User: What is the target, and where does this 84-residue minibinder sit on it?

Target sequence: MPKNLIVDTNLLLLWIIGSIDNGAHIRSSNRLKKFNYKDFQIVNTIIGTYDTLSITPYIATEISNLIDLNGYVKEQVFVRFQILLKDITAVKVIDTDIRADISGENFLNFGLTDNSLITLINDYFILTDDDKLCFILYSVNFDNVLQYKLVKNLSSNM

Starting binder: MSAFGFFRFRFLGFENLPGKERRKQKRRLKRLNKKLRKIYNDILEEYADVEDLSEEEKLEKMLEKAEELFTKEVEKFAKEVKKD

The predicted pose of the binder on its target:
Amino acid sequence: MPKNLIVDTNLLLLWIIGSIDNGAHIRSSNRLKKFNYKDFQIVNTIIGTYDTLSITPYIATEISNLIDLNGYVKEQVFVRFQILLKDITAVKVIDTDIRADISGENFLNFGLTDNSLITLINDYFILTDDDKLCFILYSVNFDNVLQYKLVKNLSSNM
Amino acid sequence: MSAFGFFRFRFLGFENLPGKERRKQKRRLKRLNKKLRKIYNDILEEYADVEDLSEEEKLEKMLEKAEELFTKEVEKFAKEVKKD
């Protein structure tokens, strides 16, 4: 039985924004300026291999606060995010415990959202572009980590 | 199957191969995952006793080394698959 996938904030935002106007708006986002349409295509393919996508309330909050686009594009991002979260068959919202998620030695260095992922790596595959976080995640459950840099490298050499 | 194995198997289209070829690619993915895990653990062991670097400096060096060694293994894997 395949485990559910969590996509971290940056790659999930890339996925939503990249789906608009054939990715024309990716480079307009300061947060996404290191990515291009090829990165959207890779993330989209990865997500498509899973039956469901899981999201924490922390990631959802970060997405809603990090849209640095204006006008029509901002409206399209919010509409697509609303549609995504309303699809209860494709998207599962994880019931996190904020009092547990502020515990442990990694909270200071990574913050609430990333610290919750260190716990969740035992039960979920996690796709992230944060190489520092990946190094911690590998130590907890090596098999559940999808390090974006490695995935992109594999895609490029096939 | 690990996340890395599961993703690469389906992402690379191996799931629909004939049985003999499918099992061959599954073994290759398992070996790749084992090699990457060994590389990761070897890097942690190498830096476990290093005391003249800060924790941030250690992490930076370990990340650089992991990227180099992981890239080599991924390229070997890709070369093996293409040779077939």

Expert: The target is a PIN domain-containing protein from Gammaproteobacteria. The binder's three helices cover a largely helical site, from target D131 to M158, plus a patch around T45 to Y50. All structures and binding changes here are computed by a model, not measured.

User: What does E to Q at binder position 67 do?

Expert: E67 forms a salt bridge with target K149. Predicted binding is about the same, so the starting design remains the incumbent, the best so far. Q67 still touches K149 and hydrogen-bonds to target D131, perhaps offsetting the lost charge pair.

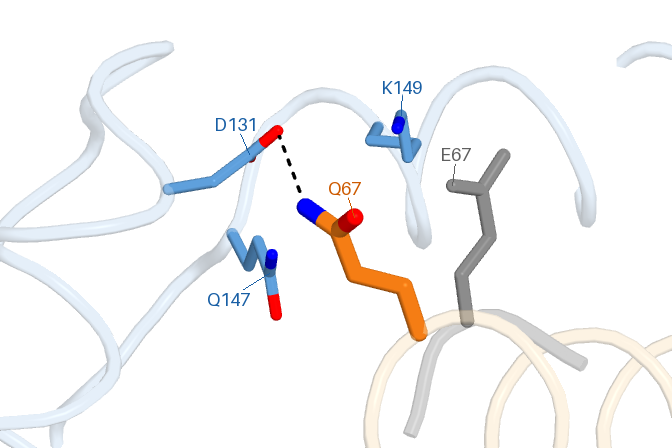
E to Q at position 67, with the old side chain gray, the new one orange, and target D131, Q147 and K149 blue. Dashes in these pictures mark polar contacts in a single prediction; some don't hold up in repeat predictions, and the text doesn't count them.

User: And F to E at position 70?

Expert: F70 rests against target Y138 and L150. The substitution is predicted to destabilize the complex. E70 keeps only L150, and a carboxylate probably suits this nonpolar patch poorly.

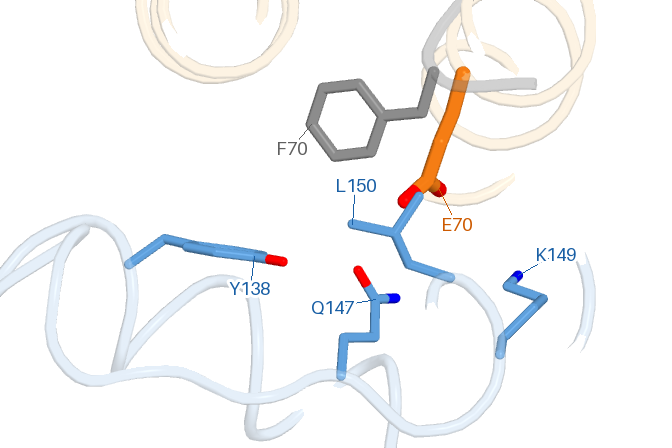
F to E at position 70, with target Y138, Q147, K149 and L150.

User: What about F to Y at position 11?

Expert: F11 touches target T45 and S155. The modelled interface is no better or worse. Y11 retains T45, and its hydroxyl finds no evident partner.

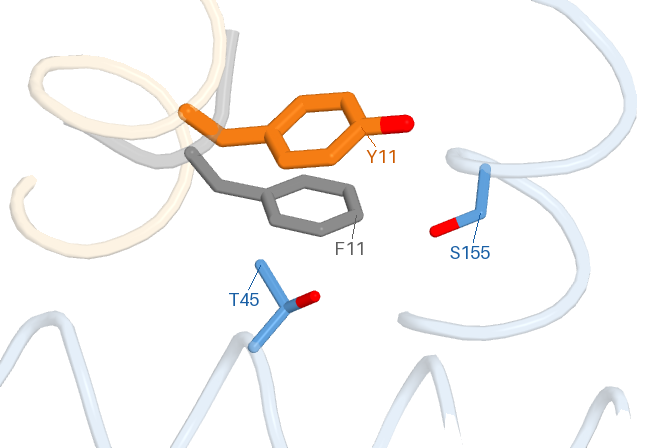
F to Y at position 11, with target T45 and S155.

User: Take L to R at position 36 with E to L at position 67.

Expert: L36 lies against target F142, while E67 pairs with K149. The modelled interface improves, and this variant becomes the incumbent. R36 keeps F142 and hydrogen-bonds to target Y138, while L67 contacts target K149 and L150. Either the hydrogen bond or the nonpolar packing could be responsible.

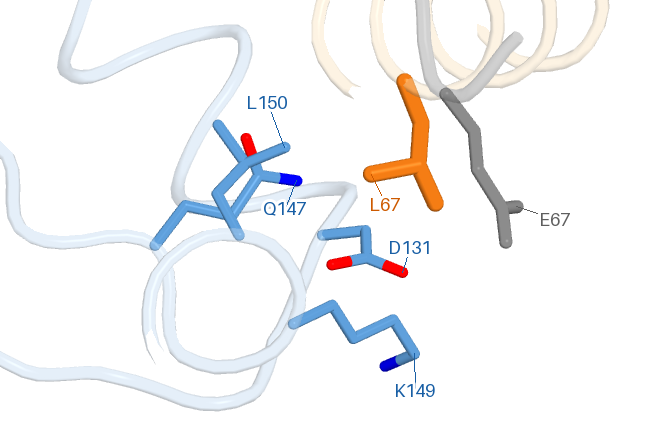
E to L at position 67, with target D131, Q147, K149 and L150.

User: How does E to D at position 60 fare?

Expert: E60 has no consistent target partner. The change is computed to be neutral. D60 only grazes target K132, so the position seems peripheral.

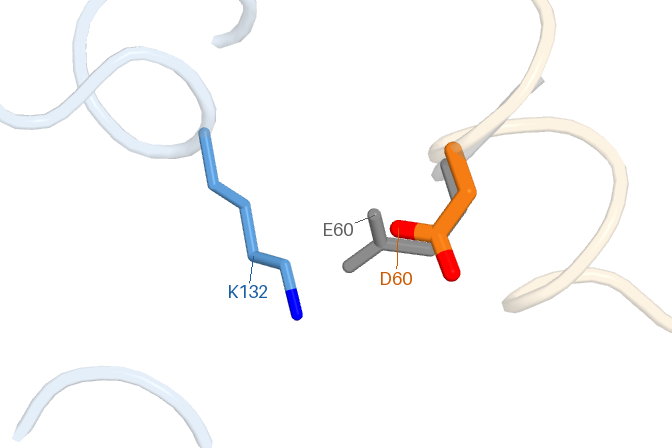
E to D at position 60, with target K132.

User: And N to L at position 33 with M to Q at position 62?

Expert: In the incumbent, N33 brushes target F142 and M62 sits against F135. This variant is far less likely to bind, by the model. The binder adopts a different pose, with L33 on target L146 and Q62 making no lasting contact. Lost packing at F135 may contribute, but neither substitution is isolated.

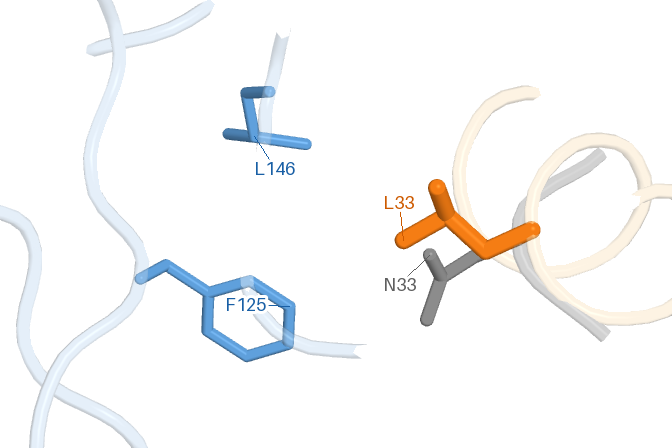
N to L at position 33, with target F125 and L146 and the old binder overlaid on the new pose.

User: What happens with A to W at position 3?

Expert: A3 touches target F125. Expected binding stays level. W3 also reaches target Y50, but binder L12 loses target M158, so the changes may cancel.

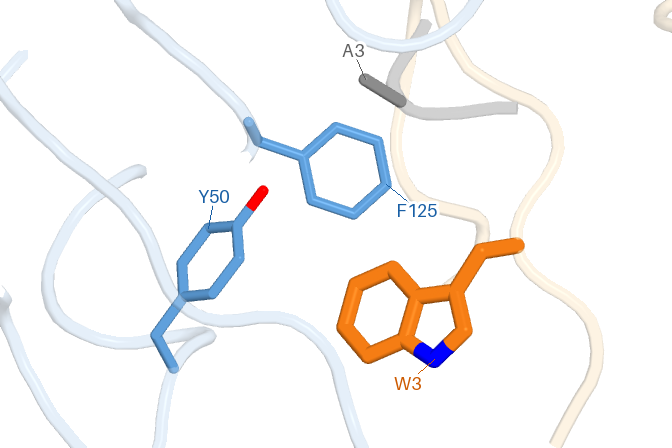
A to W at position 3, with target Y50 and F125 and the old binder overlaid on the new pose.

User: Consider Y to N at position 40 with V to L at position 74.

Expert: Y40 nestles among target F135, Y138, S139 and F142, hydrogen-bonding to the backbone of F135 and S139. V74 touches target L154. The pair is computed to be highly unfavorable. N40 keeps only F142, while L74 adds target L150. Asparagine is probably too short to replace the ring and its hydroxyl, though L74 may share the blame.

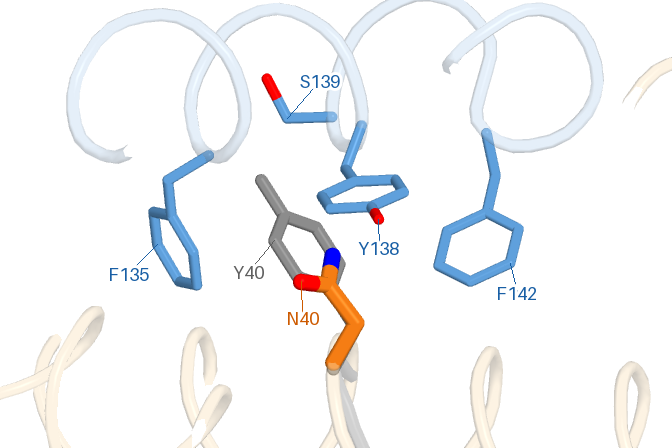
Y to N at position 40, with target F135, Y138, S139 and F142.

User: What about A to F at position 3 with N to G at position 33?

Expert: A3 contacts target F125, and N33 lightly touches F142. Predicted stability hardly moves. F3 just reaches target D143 and G33 has no steady partner, suggesting that the N33 side chain is dispensable.

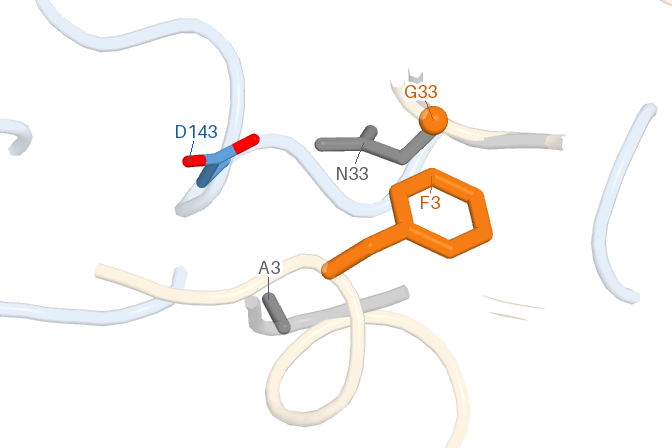
A to F at position 3 and N to G at position 33, with target D143 and the old binder overlaid on the new pose.

User: And R to A at position 8?

Expert: R8 leans on target L154. The variant is expected to be a stronger binder and becomes the incumbent. A8 scarcely reaches L154, but binder F4 gains target L146 and L150, and the backbone of binder A3 hydrogen-bonds to target Y50. Removing a long, charged side chain may let the first helix settle more snugly.

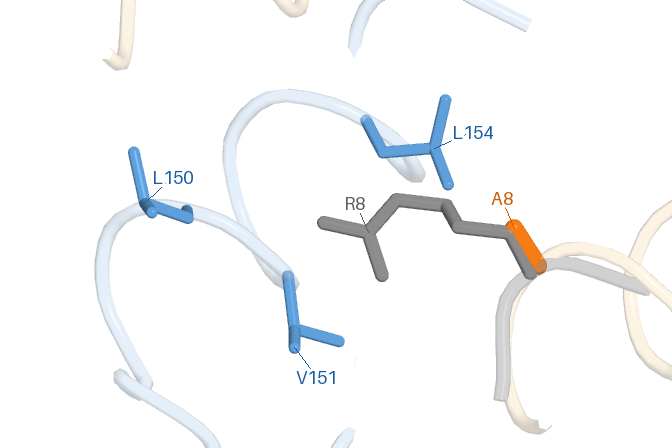
R to A at position 8, with target L150, V151 and L154.

User: How about R to L at position 36 with L to M at position 67?

Expert: R36 engages target Y138 and F142, and L67 touches K149 and L150. The model finds binding about equally likely, so R36 and L67 stay. L36 keeps F142, and M67 meets target Q147 and K149. The hydrogen bond to Y138 appears inessential, at least in this pairing.

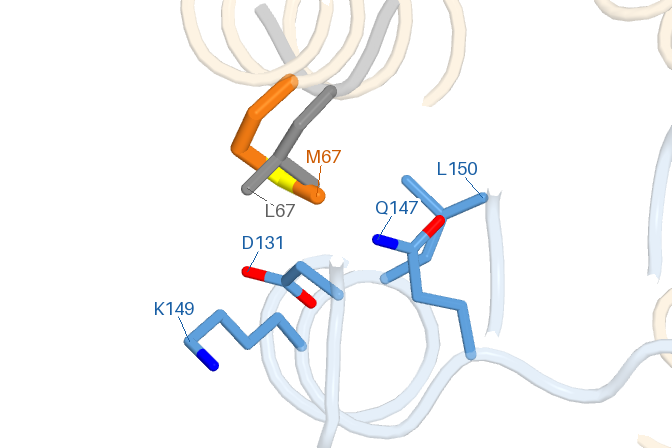
L to M at position 67, with target D131, Q147, K149 and L150.

User: What does F to Y at position 11 do in this incumbent?

Expert: F11 still touches target T45 and S155. Again the computed effect is neutral. Y11 keeps both and hydrogen-bonds to S155, which may merely repay the cost of taking the hydroxyl out of water.

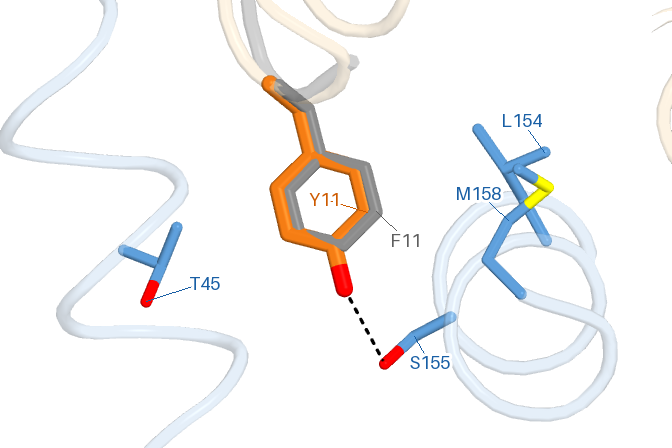
F to Y at position 11, with target T45, L154, S155 and M158.

User: Take R to M at position 36 with A to M at position 66.

Expert: R36 contacts target Y138 and F142, and A66 touches F135. The modelled interface holds steady. M36 keeps F142 and M66 adds Y138, but the arginine's hydrogen bond goes and binder L67 loses target L150, plausibly an even trade.

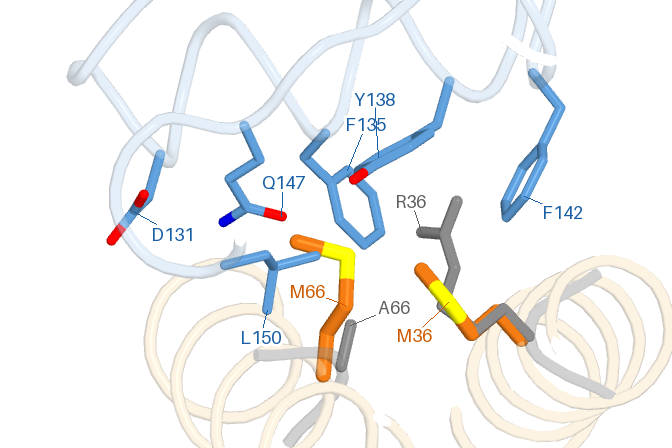
R to M at position 36 and A to M at position 66, with target residues including F135, Y138, F142 and L150.

User: And F to L at position 4 with A to L at position 66?

Expert: F4 spans target L146, L150, V151 and L154, while A66 meets F135. Predicted affinity is essentially unchanged. L4 keeps only L146, and L66 adds target Y138. Binder R36 loses its hydrogen bond to Y138, and L67 slips off target L150. The contacts do not readily explain why these losses are tolerated.

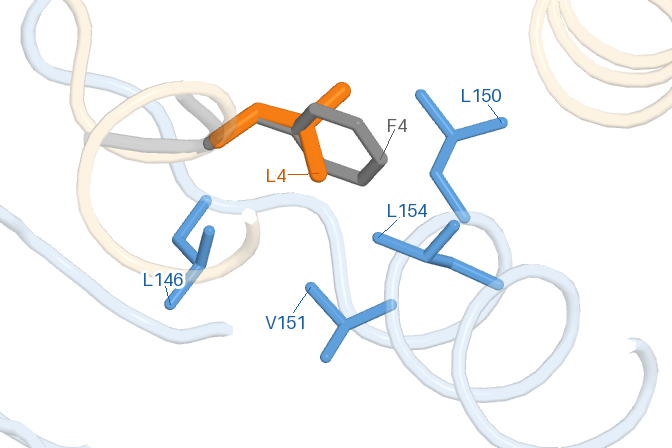
F to L at position 4, with target L146, L150, V151 and L154.

User: What about L to Q at position 59?

Expert: L59 lies against target K132 and F135. The substitution is predicted neither to stabilize nor to destabilize the complex, so the incumbent stands. Q59 only skims target I136, suggesting that the leucine's packing contributes little.

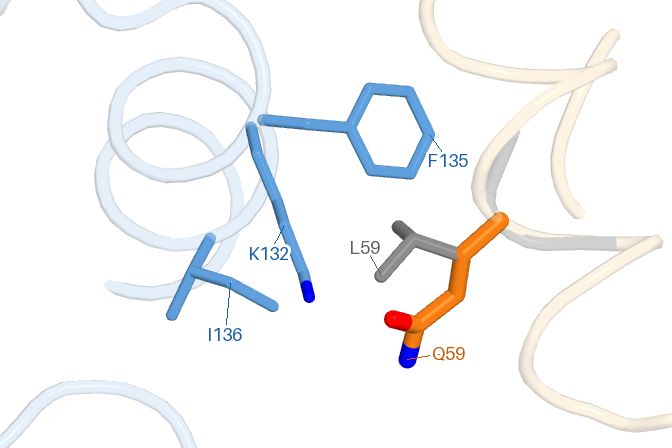
L to Q at position 59, with target K132, F135 and I136.

User: Which design is best overall?

Expert: It carries R to A at position 8, L to R at position 36 and E to L at position 67. It is expected to be a far stronger binder than the start, and its interface is predicted with confidence.

Final binder: MSAFGFFAFRFLGFENLPGKERRKQKRRLKRLNKKRRKIYNDILEEYADVEDLSEEEKLEKMLEKALELFTKEVEKFAKEVKKD

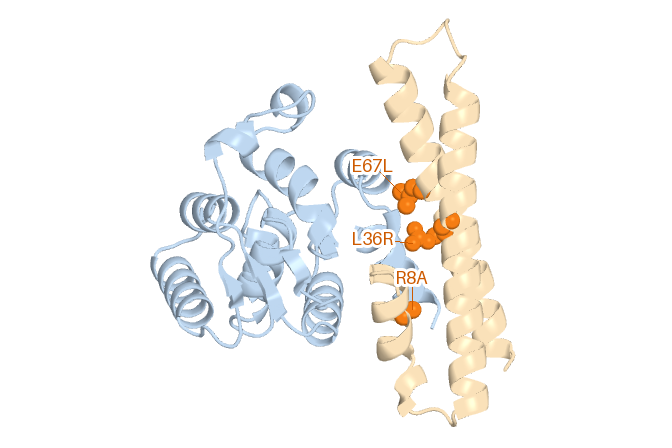
The final complex, with the target pale blue, the binder pale orange and side chains that differ from the start as orange spheres.

User: What does this target want from a binder?

Expert: The predictions favor nonpolar coverage of target F135, Y138 and F142 and of the neighboring L146, L150, V151 and L154. On the binder, aromatic F70 has the clearest support. Y40, with its ring and hydrogen-bonding hydroxyl, and nonpolar M62 also appear to carry the interface, though that evidence comes from paired substitutions.

They also favor small alanine over arginine at position 8, and a nonpolar leucine or methionine at 67 alongside a residue at 36 that can lie against target F142, whether arginine, leucine or methionine. Extra bulk at binder positions 3 and 66, or a hydroxyl at 11, brings no evident predicted gain. The model argues against glutamate at 70, and against the combinations of N40 with L74 and L33 with Q62, all of which put a polar side chain where the binder packs against the target's aromatic rings.